Substitutions in a Minibinder Against a Streptomyces RICIN Domain-Containing Protein

A tryptophan on a beta strand lay at the center of the site modelled on this RICIN domain-containing protein from Streptomyces. With a second tryptophan and a methionine, it formed a nonpolar patch bordered by tyrosines and by polar and charged side chains.

Target sequence: MRIATSKSRLLATVAAGSALTFVLSGTAHADRPDVYVQQLATGHCLTFNNGGMYAGSCNNGLANSFYEKELGNDYVQYVYNGQGNTCLGMNSSNDDTVGAWPCDAGYESIWWRDRRSGGIGAKLWNQFSMIANRADQCLDAGPDGRLVTAGCNDGGYQRWSARNR

Starting minibinder, 67 residues: MSQLEFLALIMGLYRDAPPEEREDLRKLYKKFAKMSPKEFDEFFQKNPEELLSFLKNPKPKDIFKFF

Co-folded model of the target and the binder:
Amino acid sequence: MRIATSKSRLLATVAAGSALTFVLSGTAHADRPDVYVQQLATGHCLTFNNGGMYAGSCNNGLANSFYEKELGNDYVQYVYNGQGNTCLGMNSSNDDTVGAWPCDAGYESIWWRDRRSGGIGAKLWNQFSMIANRADQCLDAGPDGRLVTAGCNDGGYQRWSARNR
Amino acid sequence: MSQLEFLALIMGLYRDAPPEEREDLRKLYKKFAKMSPKEFDEFFQKNPEELLSFLKNPKPKDIFKFF
């Protein structure tokens, strides 16, 4: 088994080589370096343009290009590929605004990817909400594409799929 | 078990919990999220039986053991 240089897939004590070590808890996923992040209800994609993030056309070239960074156990970041240190994040100075956030500035840019609600796509639970008493804060956008966190539900406006570009 | 694995387990409990149980789960989440990885490892080493027991059958009502 190949051990990642950091964090270990944690369970990298190489022993018997339980192949894939699938019997252990936690789901390991590889980073995906160039994805669309697409909303189920609208077909819109995460977009970074002119200093702002929103859900819009998926035909926007580099503006739709994100790196899905796996932190382990369905914790992820979505890193914009066109500019350094630019992650999808909740603005901690605002109740529900979502946009560009530094990738190394805390839980604001860390999302828990919840796939258990069934159907296509996953809910993305903002992890700053867990430590700041803003519970039930899932990534959302209405038809106008303005990104927010909102009370978590099972609707298609809160279901997001990362797809290789 | 890593800190991130434990936090993810709490997230699963939180997602499925009724509203009246969620505040205590969030307090638990915050407690463990504030630890450094080293502090978490030390806590786990001092409380291995309680952590392992909880992990085998995680229930919100059993979290008081960690406060």

Every structure here was computed and every binding outcome inferred from those models; nothing was measured.

The binder's first helix laid Met11, Tyr14 and Arg15 against the central tryptophan, target Trp125, while its second helix met target Met130 and Ile131. Each mutant was made from, and compared with, the best design so far, called the baseline.

1. L7E+A8S+Y14K was predicted to strongly disfavor complex formation. In the first helix, Leu7 and Ala8 had made backbone hydrogen bonds to target Tyr75, and Tyr14 had rested on target Trp125, Met130 and Ala135. The mutant could not be placed reliably. Bringing charges to a largely nonpolar surface may have been costly, although no substitution was tested alone.

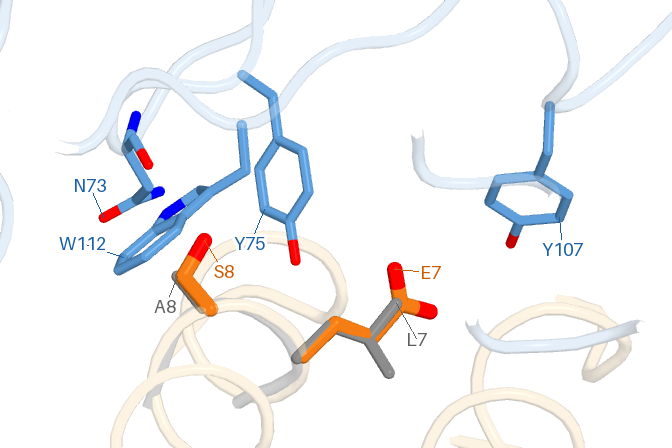
A8S and L7E are overlaid on the baseline pose near target Asn73, Tyr75 and Trp112, with old side chains gray, new ones orange and target residues blue. Each close-up shows one of several predicted models, with close polar atoms joined by dashes; the discussion ignores those that don't recur across predictions.

2. The computed verdict on L9M+Y14F was improved binding. Neither leucine nor methionine at binder position 9 kept in contact with the target. Phe14 stayed on target Trp125 and Met130 and, in a shifted pose, met Gln137 instead of Ala135. Binder Arg26 gained a hydrogen bond to the backbone of target Arg134, while binder Arg22 lost its salt bridge to target Asp136. The ring may have fitted better in the new pose, but the two substitutions could not be separated. This mutant became the baseline.

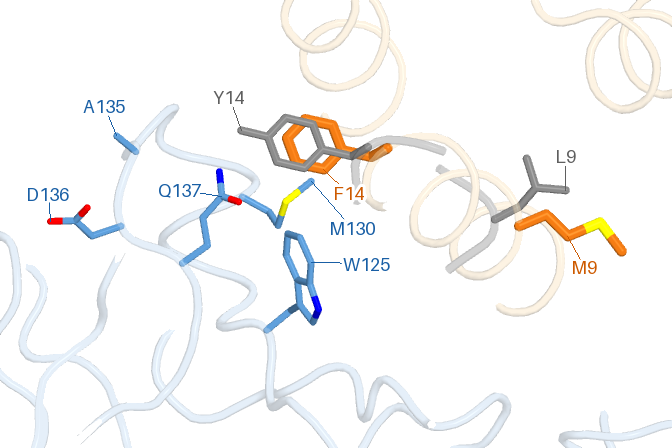
Y14F and L9M are shown with target Trp125, Met130 and Gln137.

3. For L4I+R26H, the predicted outcome was a loss of affinity. Binder Ile4 kept the leucine's contacts with target Gly72 and Tyr75 and added target Ile3. In the second helix, His26 hydrogen-bonded to the backbone of target Met130 but lacked the arginine's bonds to target Asn133 and Arg134. The shorter histidine probably could not serve that loop as well. The baseline stood.

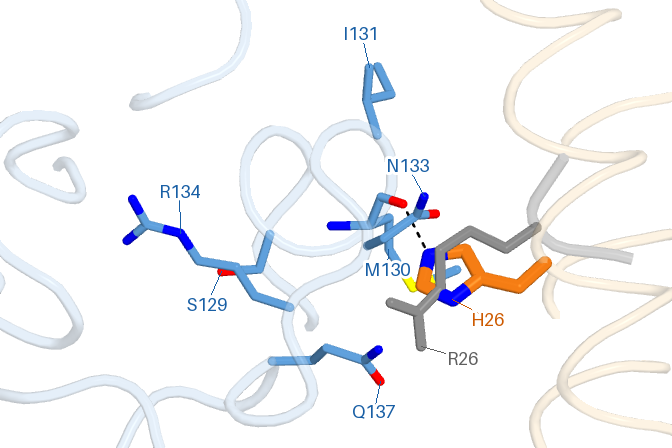
R26H is shown with target Met130, Asn133 and Arg134.

4. Following Q3E+A33D, modelled binding was greatly reduced. Binder Gln3 had made no lasting contact, whereas Ala33, late in the second helix, had a backbone hydrogen bond to target Tyr107. A carboxylate so near the target may have been costly to desolvate, but no dependable pose emerged to show this.

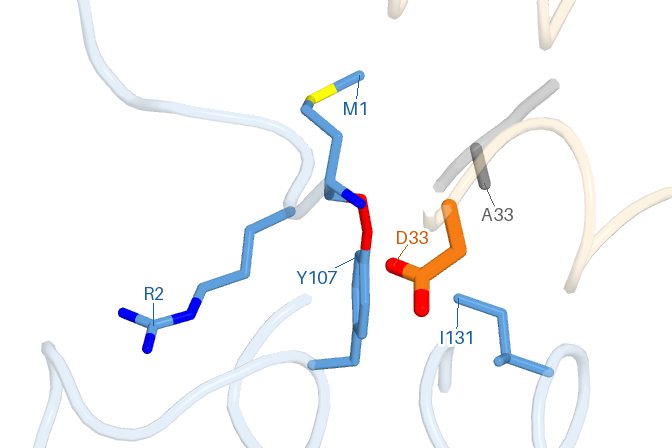
A33D is overlaid on the baseline pose beside target Tyr107 and Ile131.

5. Carrying E5R+L7I+A8G+A33L, the binder was expected to attach much less firmly. Binder Glu5 and Ala8 had only grazed target Asn73, while the backbones of Leu7 and Ala33 had bonded to target Tyr75 and Tyr107, respectively. The mutant's position was uncertain. Glycine and beta-branched isoleucine favor helices less than the residues they replaced and may have loosened the first helix.

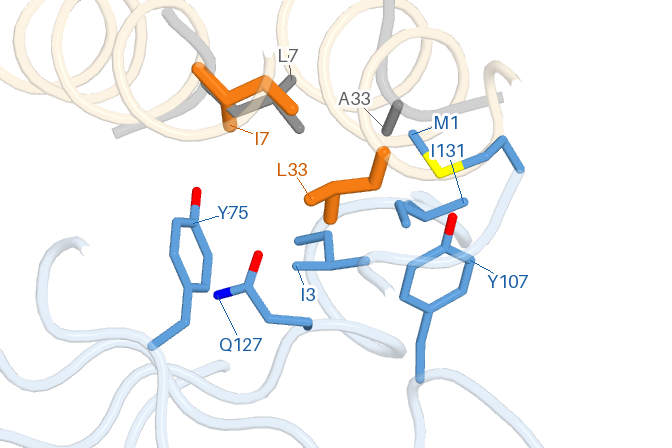
A33L and L7I are overlaid on the baseline pose near target Tyr75, Tyr107 and Ile131.

6. When L4I+R26Y+Y29F was examined, the prediction was much weaker binding. The hydroxyl of binder Tyr29 had hydrogen-bonded to target Tyr75 and Gln127, which phenylalanine cannot do. The guanidinium of binder Arg26, a partner of target Asn133, was also gone. Removing both polar groups from the second helix could explain why no credible complex was found.

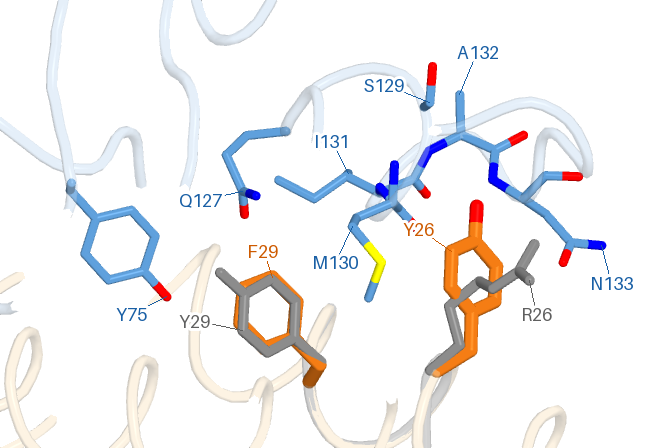
R26Y and Y29F are overlaid on the baseline pose near target Tyr75, Gln127 and Asn133.

7. R15D+R26Y strongly disfavored complex formation in the prediction. Binder Arg15 had paired with target Asp114 and lain against Trp125, despite the like charge of target Arg116 nearby. Aspartate would face Asp114 with another negative charge, and Tyr26 would probably disturb the binder's bonds to the Asn133 loop. Without a reliable pose, both explanations remained inferences.

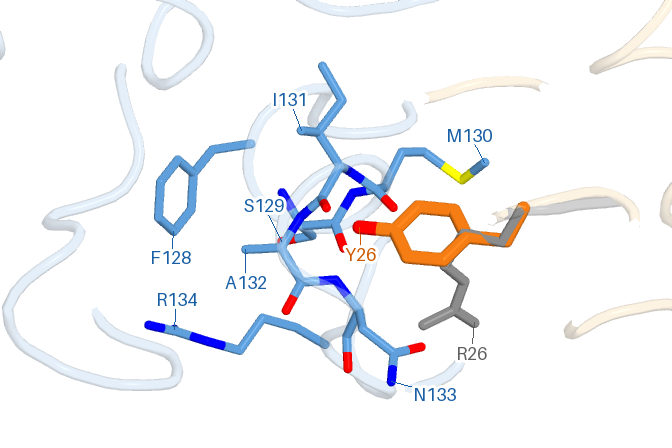
R26Y is overlaid on the baseline pose beside target Met130, Asn133 and Arg134.

8. The computed verdict on A8V+F14Y+A33D+S36P was greatly reduced binding. Binder Ala8 had brushed target Asn73, Tyr75 and Trp112, Phe14 had covered the nonpolar patch, and Ser36 lay in a loop without a regular partner. Valine may have crowded position 8, and aspartate again put charge near target Tyr107. The pose was unresolved, leaving the cause open.

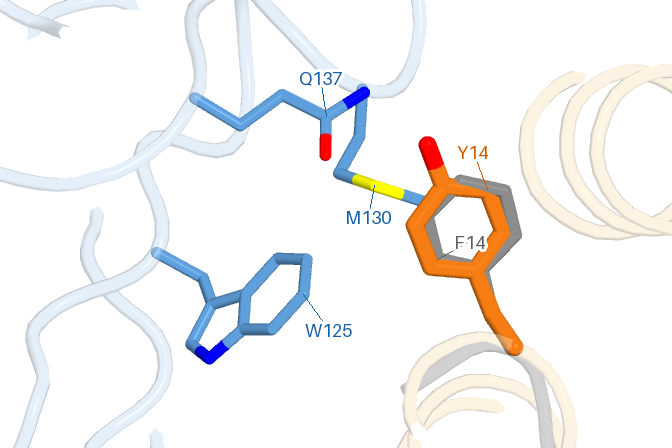
F14Y is overlaid on the baseline pose with target Trp125, Met130 and Gln137.

9. For E5K+R15Q+R22M, the predicted outcome was a large loss of affinity. Binder Glu5 and Arg22 had made only glancing contacts, with target Asn73 and Trp125, respectively. Suspicion therefore fell on binder position 15, where neutral glutamine could not keep the salt bridge to target Asp114, though the model was too uncertain to confirm it.

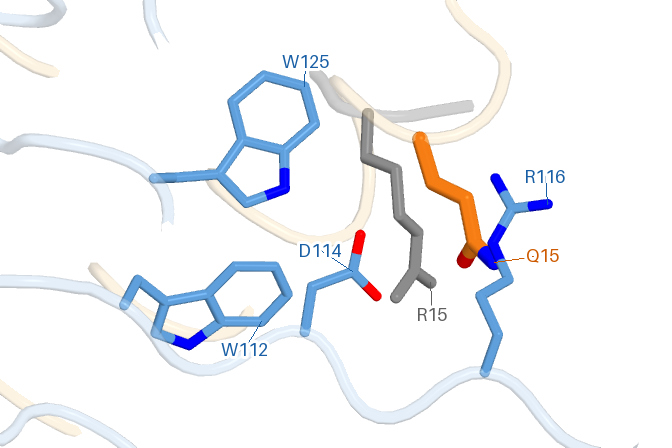
R15Q is overlaid on the baseline pose near target Asp114, Arg116 and Trp125.

10. Following L4Y+L7N+A33Q, modelled binding fell steeply. Both binder leucines had adjoined target Tyr75, and Ala33 had adjoined target Tyr107. No settled arrangement was found. The larger tyrosine and glutamine may have fitted poorly, and asparagine is a weak helix former.

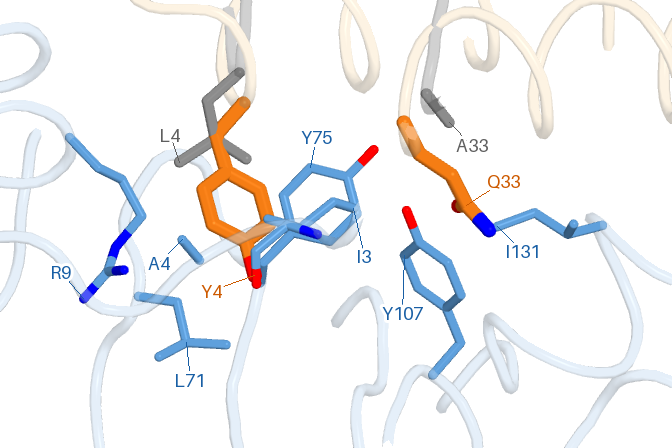
L4Y and A33Q are overlaid on the baseline pose near target Leu71, Tyr75 and Tyr107.

11. Carrying M11D+F14L+R15L+R26E, the binder was expected to hold far less firmly. Binder Met11 had nestled among target Trp112, Trp125 and Met130, a poor environment for aspartate. The mutant also gave up an aromatic ring and the arginines that engaged target Asp114 and Asn133. Any of these changes could have contributed, and no trustworthy pose remained.

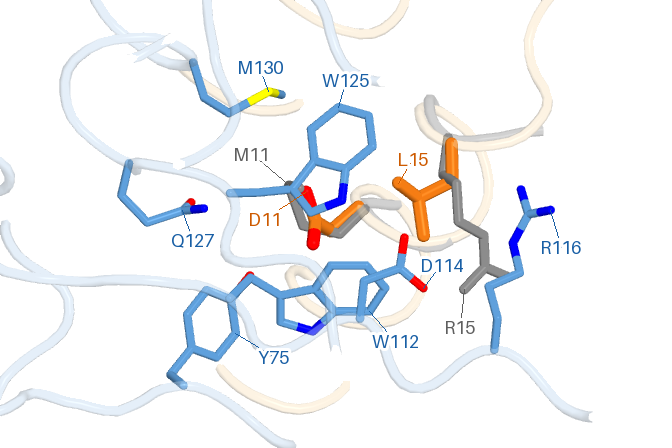
M11D and R15L are overlaid on the baseline pose near target Trp112, Asp114, Trp125 and Met130.

12. For M11F+F14L+K34W+M35L, the predicted call was much weaker binding. Binder Lys34 and Met35 had made no persistent contact, but Met11 and Phe14 had both rested on target Trp125 and Met130. Although their replacements were nonpolar, the mutant had no well-defined placement, suggesting that shape mattered as well as hydrophobicity. Mutant 2 remained the baseline.

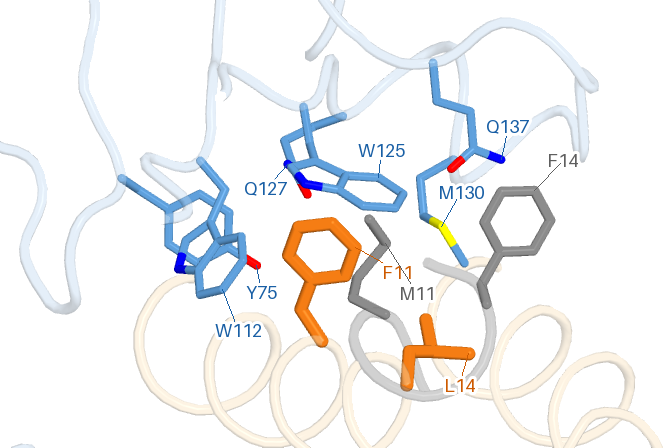
M11F and F14L are shown with target Trp112, Trp125 and Met130.

13. L4N+E5A+A8S+F14Y was predicted to favor complex formation. Binder Asn4 stayed against target Tyr75 and hydrogen-bonded to the backbone of target Leu71, while Ala5 still only brushed target Asn73. Where alanine had made light contact, Ser8 bonded to target Trp112 and the Asn73 backbone. The restored Tyr14 kept the ring's packing and added a hydrogen bond to target Gln137. Binder Arg26 switched its backbone partner from target Arg134 to Ile131. The new polar groups plausibly acted together by satisfying partners around the patch. This mutant became the baseline.

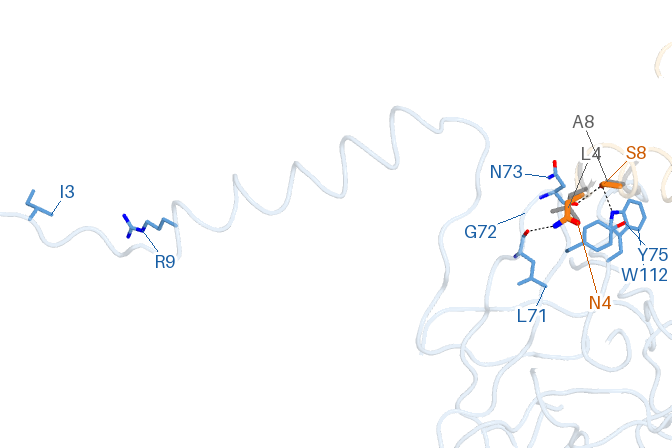
L4N and A8S are shown with target Leu71, Asn73, Tyr75 and Trp112.

14. The computed verdict on R15V+R26N+A33D was reduced binding. Binder Val15 still touched both target tryptophans but lost the salt bridge to Asp114. Asn26 bonded to the backbones of target Met130 and Ile131 but not to Asn133, and Asp33 bonded to target Tyr107. The pose moved, breaking the backbone bonds from binder Leu7 and Ser8 to target Tyr75. New hydrogen bonds elsewhere, to target Arg116 and Asn133, apparently did not compensate, and the baseline was kept.

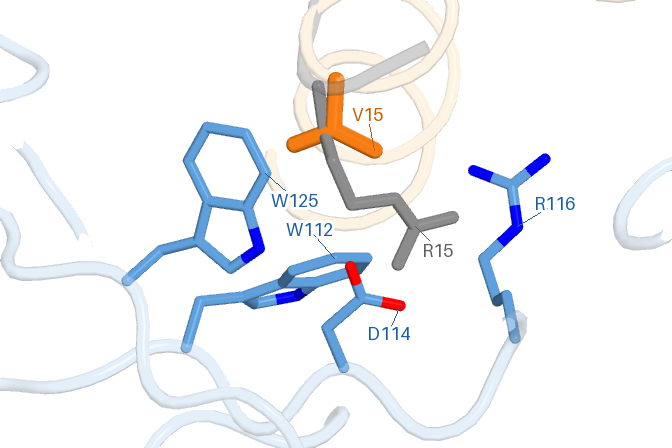
R15V is shown near target Trp112, Asp114 and Trp125, with the old binder overlaid on the new pose.

15. For L28I+K34L+K38E, the predicted outcome was a gain of affinity. Binder positions 28 and 38 made no sustained contact before or after. Lys34 had scarcely reached target Tyr107, whereas Leu34 settled against both Tyr107 and Ile131. As the pose shifted, binder Tyr29 packed against target Gln127 and Ala33 against target Ile131, although the first helix lost its backbone bonds to target Tyr75. Broader nonpolar contact at the end of the second helix was a plausible cause, but K34L was not tested alone. All three substitutions entered the baseline.

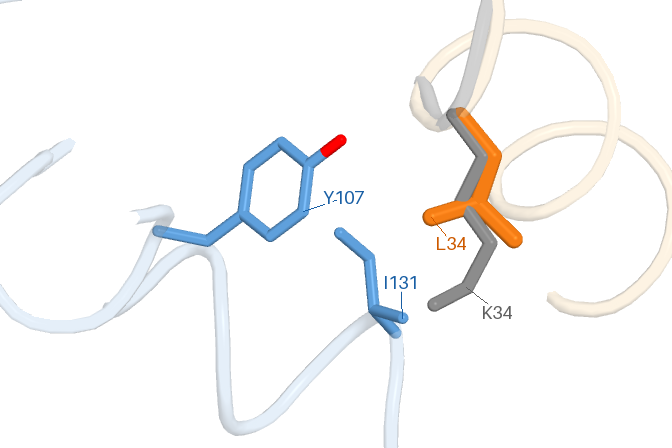
K34L is shown with target Tyr107 and Ile131, with the old binder overlaid on the new pose.

16. Following M1L+F44V, modelled binding was greatly reduced. Neither binder position was in steady contact before or after, so direct contacts did not explain the result. The pose shifted: binder Arg26 and Leu34 lost their interactions with target Ile131, and Tyr29 its packing against target Gln127. Phe44, in the third helix, may have supported the binder's fold. Neither substitution was kept.

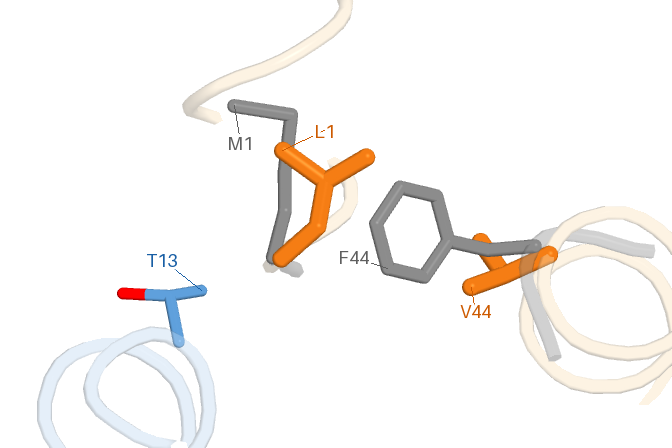
M1L and F44V are shown with target Thr13, with the old binder overlaid on the new pose.

The best design was mutant 15, predicted to bind far better than the start and modelled with a well-defined interface. It carried L4N+E5A+A8S+L9M+L28I+K34L+K38E, position 14 having returned to tyrosine.

Final sequence: MSQNAFLSMIMGLYRDAPPEEREDLRKIYKKFALMSPEEFDEFFQKNPEELLSFLKNPKPKDIFKFF

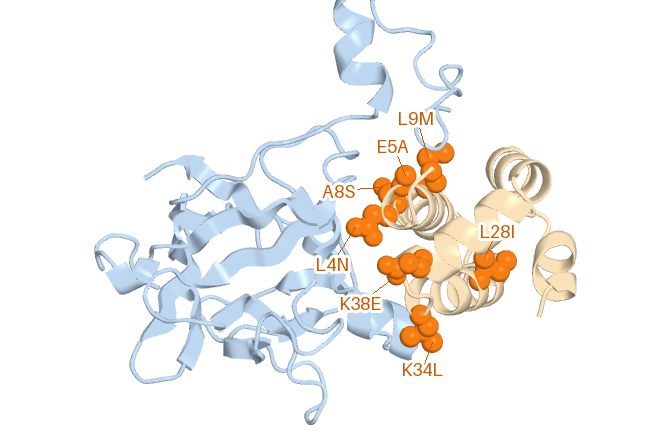
The final complex is shown with the target pale blue, the binder pale orange and side chains that differ from the start as orange spheres.

The predictions favored a binder with flexible, nonpolar Met11 and an aromatic ring at position 14 over target Trp125 and Met130. Around that core they favored matched polar groups: Arg15 for target Asp114, Arg26 for target Asn133 and the nearby backbone, and Tyr29 for target Tyr75 and Gln127. At one edge, compact hydrogen-bonding residues at binder positions 4 and 8 suited the target backbone at Leu71 and Asn73. At the other, small Ala33 and nonpolar Leu34 suited target Tyr107 and Ile131. Because substitutions always came in groups, each preference was an inference. On the same evidence, the predictions argued against charge at binder positions 7, 11 and 14, replacing Arg15 or Arg26, enlarging Ala33, and shrinking Phe44 away from the interface.